Designing a minibinder against UPF0102 protein U2P91_02715

The target is UPF0102 protein U2P91_02715 from Eubacteriales.

Target sequence: MKTHNLKKGKAGEALAVTFLENINHRICQMNYKKPSGEIDLITQDGDTLVFVEVKYRKNLDYGYPREAVNRAKQKRIAKTALWYLKEKQLDDVSVRFDVIEIYYGLDGEQVINHFENAFSF

Starting binder sequence: SIEKAIAKIMDDLMDIDEMLWYMEQEVKEEEDPDEEKIEELKEMREIIDELIDILLPFRGLNYRIPKR

The two are predicted to dock like this:
């Protein structure tokens, strides 16, 4: 039953990786987990360290920014990003928080939307 | 500086939270887990999390505009 959802999760992350690599991001870490939360992808875009949330959207009626990642989720991502910076001893680096949205269009094709700097603090 | 002090405070709070999480797991893995102690550890972690939330805007996780 849940095997179908697991395949979509891994397929979605693989799609996001391919998309980001095609626009010259380097993948630094996948599925970074701490008690504070989880970050789906951590990439390097030039001099900027990018923390990426990958979302599957099934309902086109919802607004993108407000409903995609709420404030509580944004805080959990930020705290988890702080753990990454601490563990890697990264001081004084430019950071950015992006969202990648994946859904099936009306014709059944996969659509990938990339929202750079989707939230900040 | 104030910025360095806030960064140090945040680092220490994050370390304390990790220690509390580890203690919580150890109690859960005991032969007869003390549920009251588990709840007390969770409450302590909630307080730490609130402190981190308050300090988060001052930590400076901002995108920098690259030079031309």
């Amino acid at each position: 039953m849940k095997t179908h959802n697991l395949k979509k999760g891994k397929a979605g992350e693989a799609l996001a990786v391919t998309f980001l690599e095609n626009i010259n991001h380097r993948i630094c870490q996948m599925n970074y987990k701490k008690p504070s939360g989880e970050i789906d992808l951590i990439t390097q875009d030039g001099d900027t360290l990018v923390f990426v949330e990958v979302k599957y959207r099934k309902n086109l009626d919802y607004g993108y920014p407000r409903e995609a990642v709420n404030r509580a989720k944004q805080k959990r991502i930020a705290k988890t990003a702080l753990w990454y910076l601490k563990e890697k001893q990264l001081d004084d680096v430019s950071v950015r928080f992006d969202v990648i949205e994946i859904y099936y269009g009306l014709d059944g094709e996969q659509v990938i939307n990339h929202f750079e700097n989707a939230f900040s603090f | 500086s104030i910025e360095k002090a806030i960064a140090k405070i945040m680092d220490d709070l994050m370390d304390i939270d990790e220690m509390l999480w580890y203690m919580e797991q150890e109690v859960k893995e005991e032969e007869d887990p003390d549920e009251e102690k588990i709840e007390e550890l969770k409450e302590m972690r909630e307080i730490i999390d609130e402190l981190i939330d308050i300090l988060l805007p001052f930590r400076g996780l901002n995108y920098r505009i690259p030079k031309r």

All structures and binding changes here come from a computational model's assessment of each variant's interface, and none is measured.

Trial 1. Problem: Would L56R improve the starting binder, our first template? Solution: Probably not; it is predicted to be worse. In helix 2, binder L56 rests against target K75, A78 and F121, and the variant has no reliable placement. A long, positive side chain probably suits this nonpolar patch beside a lysine poorly. The template, meaning the best design so far, stays.

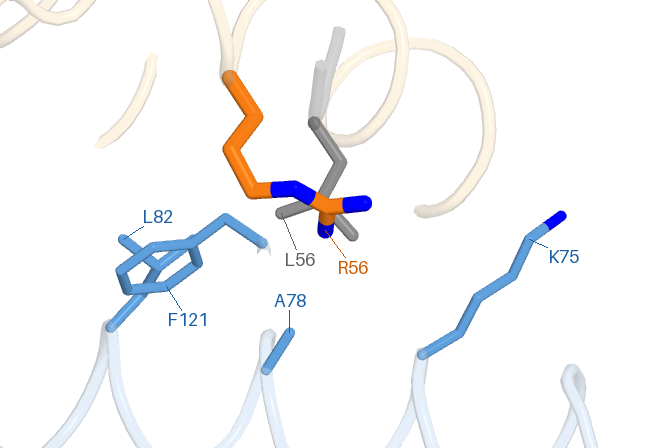
Binder L56R near target K75, A78, L82 and F121, with the old side chain gray, the new one orange and target residues blue. In every panel, a dashed line is a polar contact in that particular model; the discussion ignores those that don't recur across predictions.

Trial 2. Problem: Is the D11W and W21I variant better than the template, worse, or the same? Solution: Worse, by prediction. In helix 1, binder D11 grazes target K86, and binder W21 lies against target P35. The variant's position is uncertain, so contacts cannot show whether added bulk or the lost ring matters more. Neither substitution is kept.

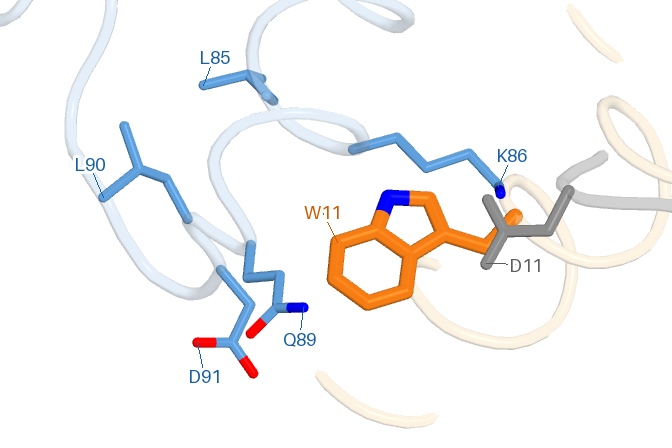
Binder D11W near target L85, K86, Q89, L90 and D91.

Trial 3. Problem: Do D15N and D49E strengthen the binder's hold? Solution: No, predicted binding weakens. Binder D15 in helix 1 and D49 in helix 2 form salt bridges with target K86 and K79, respectively. Removing one charge and extending the other could disturb both, though the model offers no dependable arrangement to check. The template stands.

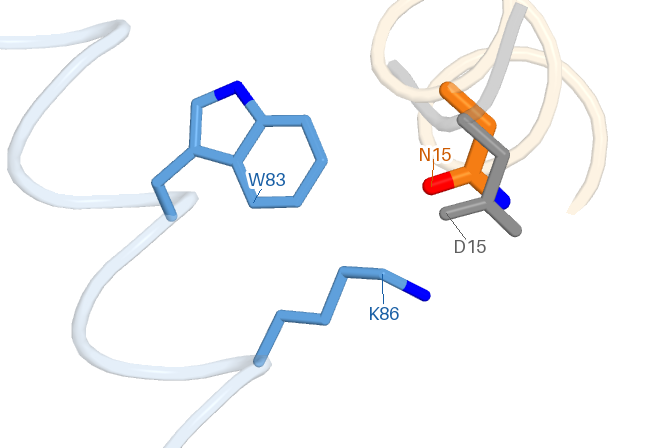
Binder D15N near target W83 and K86.

Trial 4. Problem: Would M14D make the binder better? Solution: Probably not; it looks far worse in the prediction. Binder M14, in helix 1, nestles against target L82 and W83. With aspartate, the model cannot settle on a placement, plausibly because burying a charge against these hydrophobic residues is costly. M14 stays.

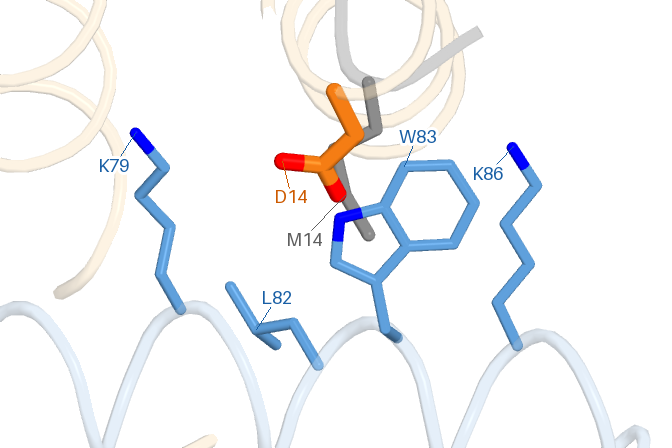
Binder M14D near target K79, L82, W83 and K86.

Trial 5. Problem: With R45D and D49K, is binding better, worse, or the same? Solution: Worse, the model predicts. In helix 2, binder R45 only brushes target P35, while binder D49 pairs with target K79. Lysine at 49 could turn that attraction into repulsion, but the variant's contacts are uncertain and neither substitution is isolated. Both are dropped.

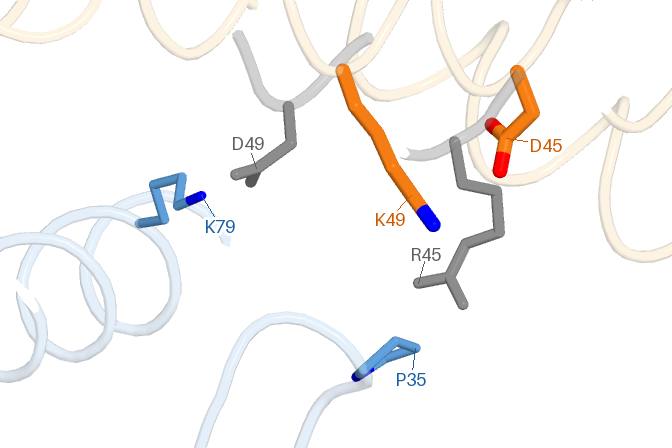
Binder D49K and R45D near target P35 and K79.

Trial 6. Problem: Do R45S and R64H tighten the hold on the target? Solution: No, modelled binding gets weaker. Binder R45 makes little contact, but R64, in the binder's terminal loop, forms a salt bridge with target D92 and a backbone hydrogen bond to target S94. Shorter, mostly neutral histidine may lose that bridge, though no trustworthy structure emerges. The template is unchanged.

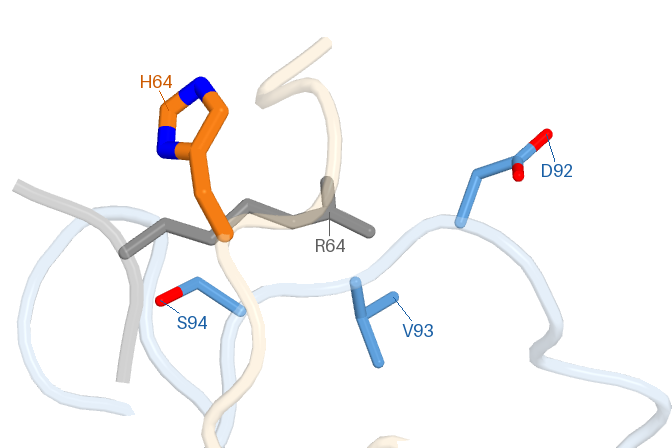
Binder R64H near target D92, V93 and S94.

Trial 7. Problem: Would M14Q with R64N improve the binder? Solution: Probably not; the prediction is worse. Glutamine brings a polar group to where binder M14 meets target L82 and W83, and asparagine removes the charge that pairs with target D92. Either could hurt, and the variant cannot be placed with confidence. Neither carries forward.

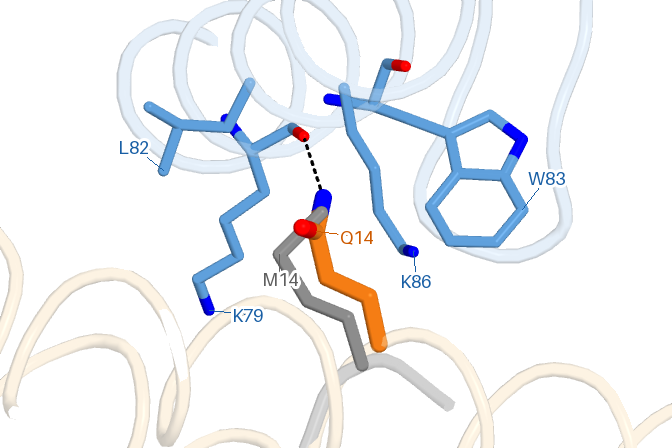
Binder M14Q near target K79, L82, W83 and K86.

Trial 8. Problem: Is the L61E and Y63H variant better, worse, or the same? Solution: Worse, as computed. In the loop, binder L61 tucks against target L82, V95 and F97. Binder Y63 touches target T48 and R96 and shares a backbone hydrogen bond with target V95. The new contacts are unresolved, but a charge in L61's hydrophobic patch is a plausible problem. The template stays.

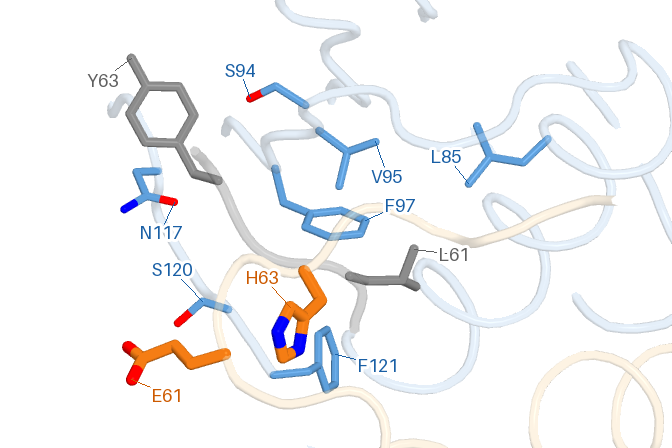
Binder Y63H and L61E, overlaid on the earlier design's pose, near target L85, V95, F97, N117 and F121.

Trial 9. Problem: Does Y63Q strengthen binding? Solution: No, predicted binding stays roughly where it was. Binder Q63 keeps none of the tyrosine's steady contacts, while binder N62 gains a hydrogen bond to the backbone of target F121. The ring therefore seems dispensable, which points toward L61E as the likelier problem in trial 8. The template keeps Y63.

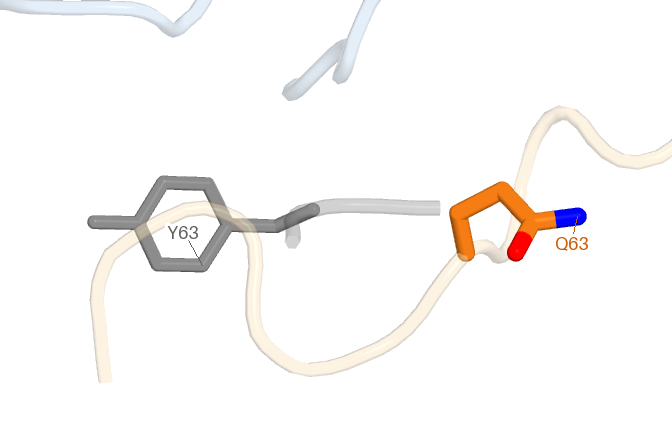
Binder Y63Q, with the old binder overlaid on the new pose and no target residue near enough to draw.

Trial 10. Problem: Would D11E with R45I make the binder better? Solution: Probably not; it is modelled as worse. Binder D11 and R45 only skim target K86 and P35, respectively, and the variant has no clear placement. These light contacts do not explain the result. Both substitutions are discarded.

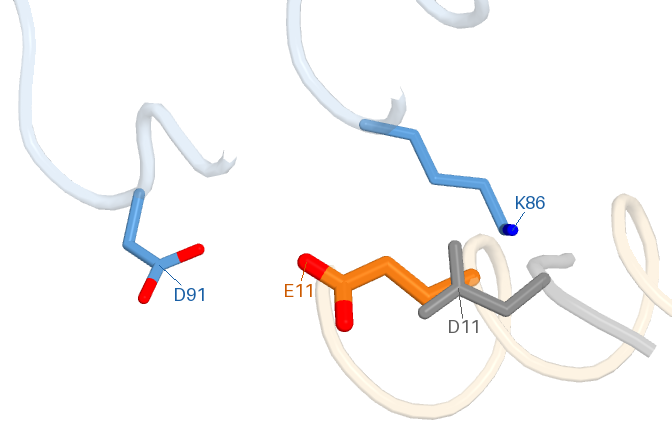
Binder D11E near target K86 and D91.

Trial 11. Problem: With M14L and P66L, is binding better, worse, or the same? Solution: Far better, by prediction. Binder L14 keeps methionine's contacts with target L82 and W83 and adds K86, while binder loop position 66 makes no steady contact before or after. Binder M10 now meets target L82, binder D11 meets target K86, and binder D17 forms a salt bridge with target K79. The bridges from binder E18 to target K34 and binder D53 to target K79 disappear. Branched, hydrophobic leucine may seat helix 1 better, although P66L could contribute. This variant becomes the template.

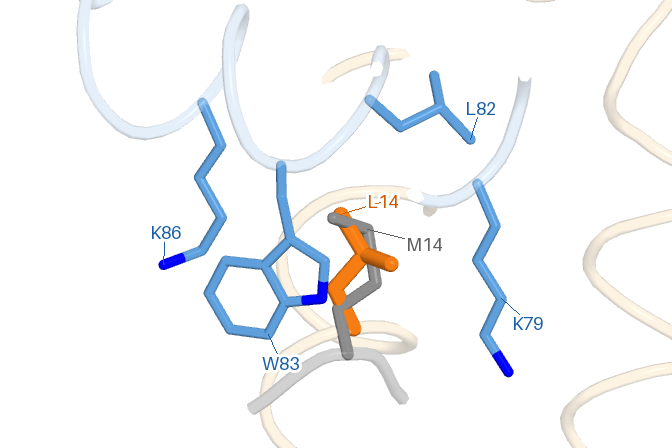
Binder M14L near target K79, L82, W83 and K86.

Trial 12. Problem: Does E3R strengthen the binder's hold? Solution: Yes, it strengthens predicted binding. Binder E3, early in helix 1, has no steady partner, whereas R3 lies against target D92 and forms a salt bridge with it. Matching this acidic target loop with a positive charge likely explains the gain. Elsewhere, binder L56 regains contact with target A78, binder R64 hydrogen bonds to the backbone of target V93, and binder D53 loses a bridge to target K75. E3R joins the template.

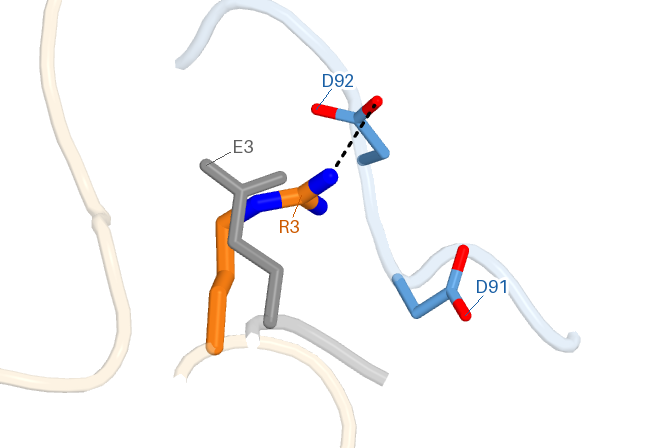
Binder E3R near target D91 and D92.

Trial 13. Problem: Would D15A with R64E improve the binder? Solution: Probably not; it is predicted to be far worse. Binder A15 loses the bridge to target K86 and only grazes W83. Binder E64 loses arginine's contacts with target D92, V93 and S94, perhaps through repulsion from D92. The backbone bond between binder N62 and target V95 also goes, though binder E18 again pairs with target K34. Either substitution could drive the decline, and neither is kept.

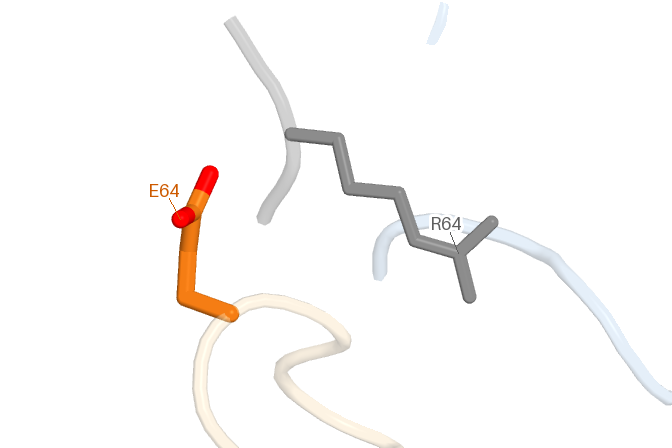
Binder R64E, with the old binder overlaid on the new pose and no target residue near enough to draw.

Trial 14. Problem: Is the E18M and Y63P variant better, worse, or the same? Solution: Better, the model predicts. Binder E18 touches target W83, and M18 reaches both W83 and P35, plausibly a better match for these nonpolar rings. Binder P63 retains contact with target N117 but gives up T48, R96 and the backbone bond to V95. Binder D53 recovers its bridge to target K75, while binder R64 loses its bond to target V93. The credit cannot be divided, and both substitutions enter the template.

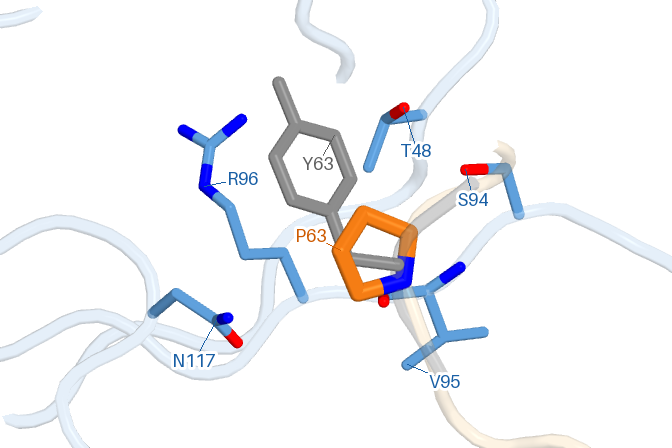
Binder Y63P near target T48, S94, V95, R96 and N117.

Trial 15. Problem: Do D11F and I47T strengthen binding? Solution: No, computed binding gets much weaker. Binder F11 keeps aspartate's contact with target K86 and adds L85 and D91. Position 47 in binder helix 2 has no steady contact either way. Binder R59 gains a hydrogen bond to the backbone of target V93, but binder R59 and L61 both leave target L82, and binder N62 loses its bond to target V95. The ring may displace the binder's loop, though I47T could also unsettle helix 2. The template stands.

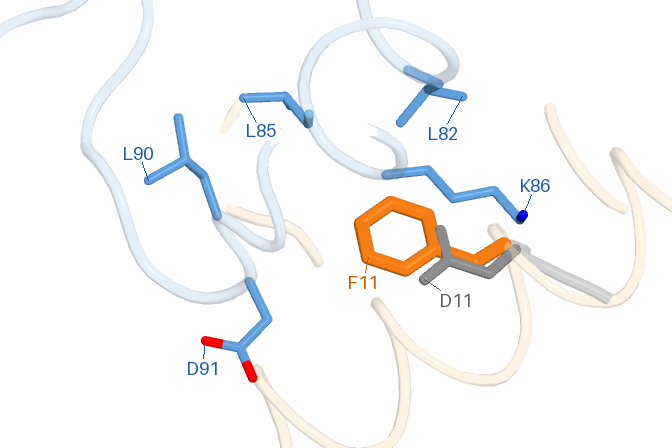
Binder D11F near target L82, L85, K86, L90 and D91.

Trial 16. Problem: Would M10Q with D17Y make the binder better? Solution: Probably not; it looks worse in the model. In helix 1, binder Q10 still touches target L82, but binder Y17 trades the bridge to target K79 for glancing contact with P35 and S36. Binder D49 gains packing against target K79, while binder D53 loses its packing and bridge with target K75. Lost charge pairing may be responsible, though M10Q could share the blame. Both are dropped.

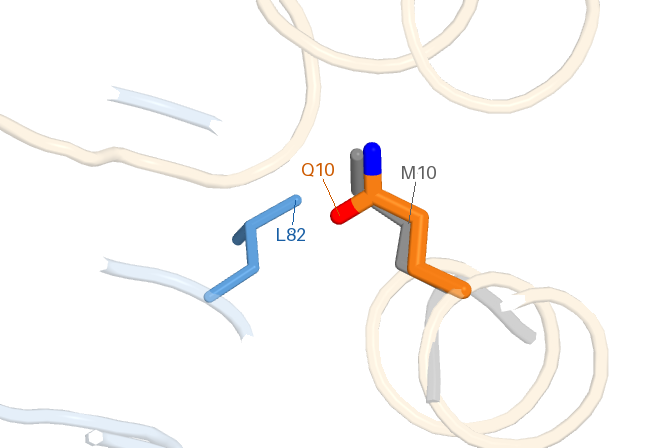
Binder M10Q near target L82.

Trial 17. Problem: With D11F and L56F, is binding better, worse, or the same? Solution: Far worse, as predicted. Binder F11 again adds target L85 and D91, binder F56 adds target L82 and F97 to A78 and F121, and binder K4 reaches target D92. However, binder R59 and L61 lose target L82, and L61 also loses target F97. Both D11F variants lose the same L82 contacts, suggesting that bulk crowds out useful packing, although D11F is never tested alone. The template is retained.

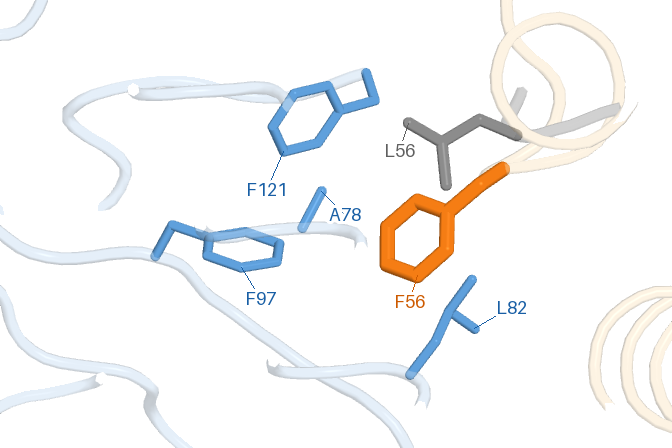
Binder L56F near target A78, L82, F97 and F121.

The best design overall comes from trial 14. It carries E3R, M14L, E18M, Y63P and P66L, has a confidently modelled interface, and is predicted to bind far better than the start.

Final binder sequence: SIRKAIAKIMDDLLDIDMMLWYMEQEVKEEEDPDEEKIEELKEMREIIDELIDILLPFRGLNPRILKR

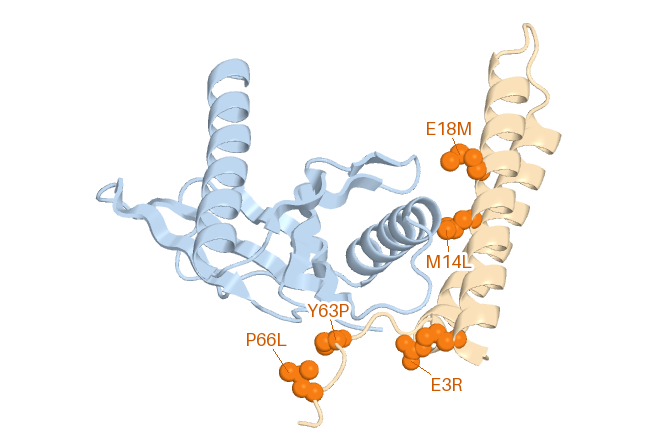
The final complex, with the target pale blue, the binder pale orange and side chains that differ from the start as orange spheres.

Against this target, the predictions favor a hydrophobic center built from moderately sized side chains. Binder L14 covers target L82 and W83, flanked by binder M10 and M18. Binder L56 meets target A78 and F121, and binder L61 meets target L82, V95 and F97.

Around that center, they favor complementary charges. Binder D15 pairs with target K86, binder D17 and D49 with target K79, and binder D53 with target K75. Near the target's acidic loop, arginine is favored at binder position 3 and probably at 64. The binder's loop also makes backbone hydrogen bonds, from N62 to target V95 and from R64 to target S94, and needs no aromatic ring at 63.

Single substitutions give the clearest predicted warnings: avoid aspartate at binder position 14 and arginine at 56. Paired substitutions argue more tentatively against a charge at 61, large rings at 11 or 56, and removing or reversing the charges at 15, 17, 49 and 64. Extra contacts at one position appear to be a poor trade when they displace the packing around target L82.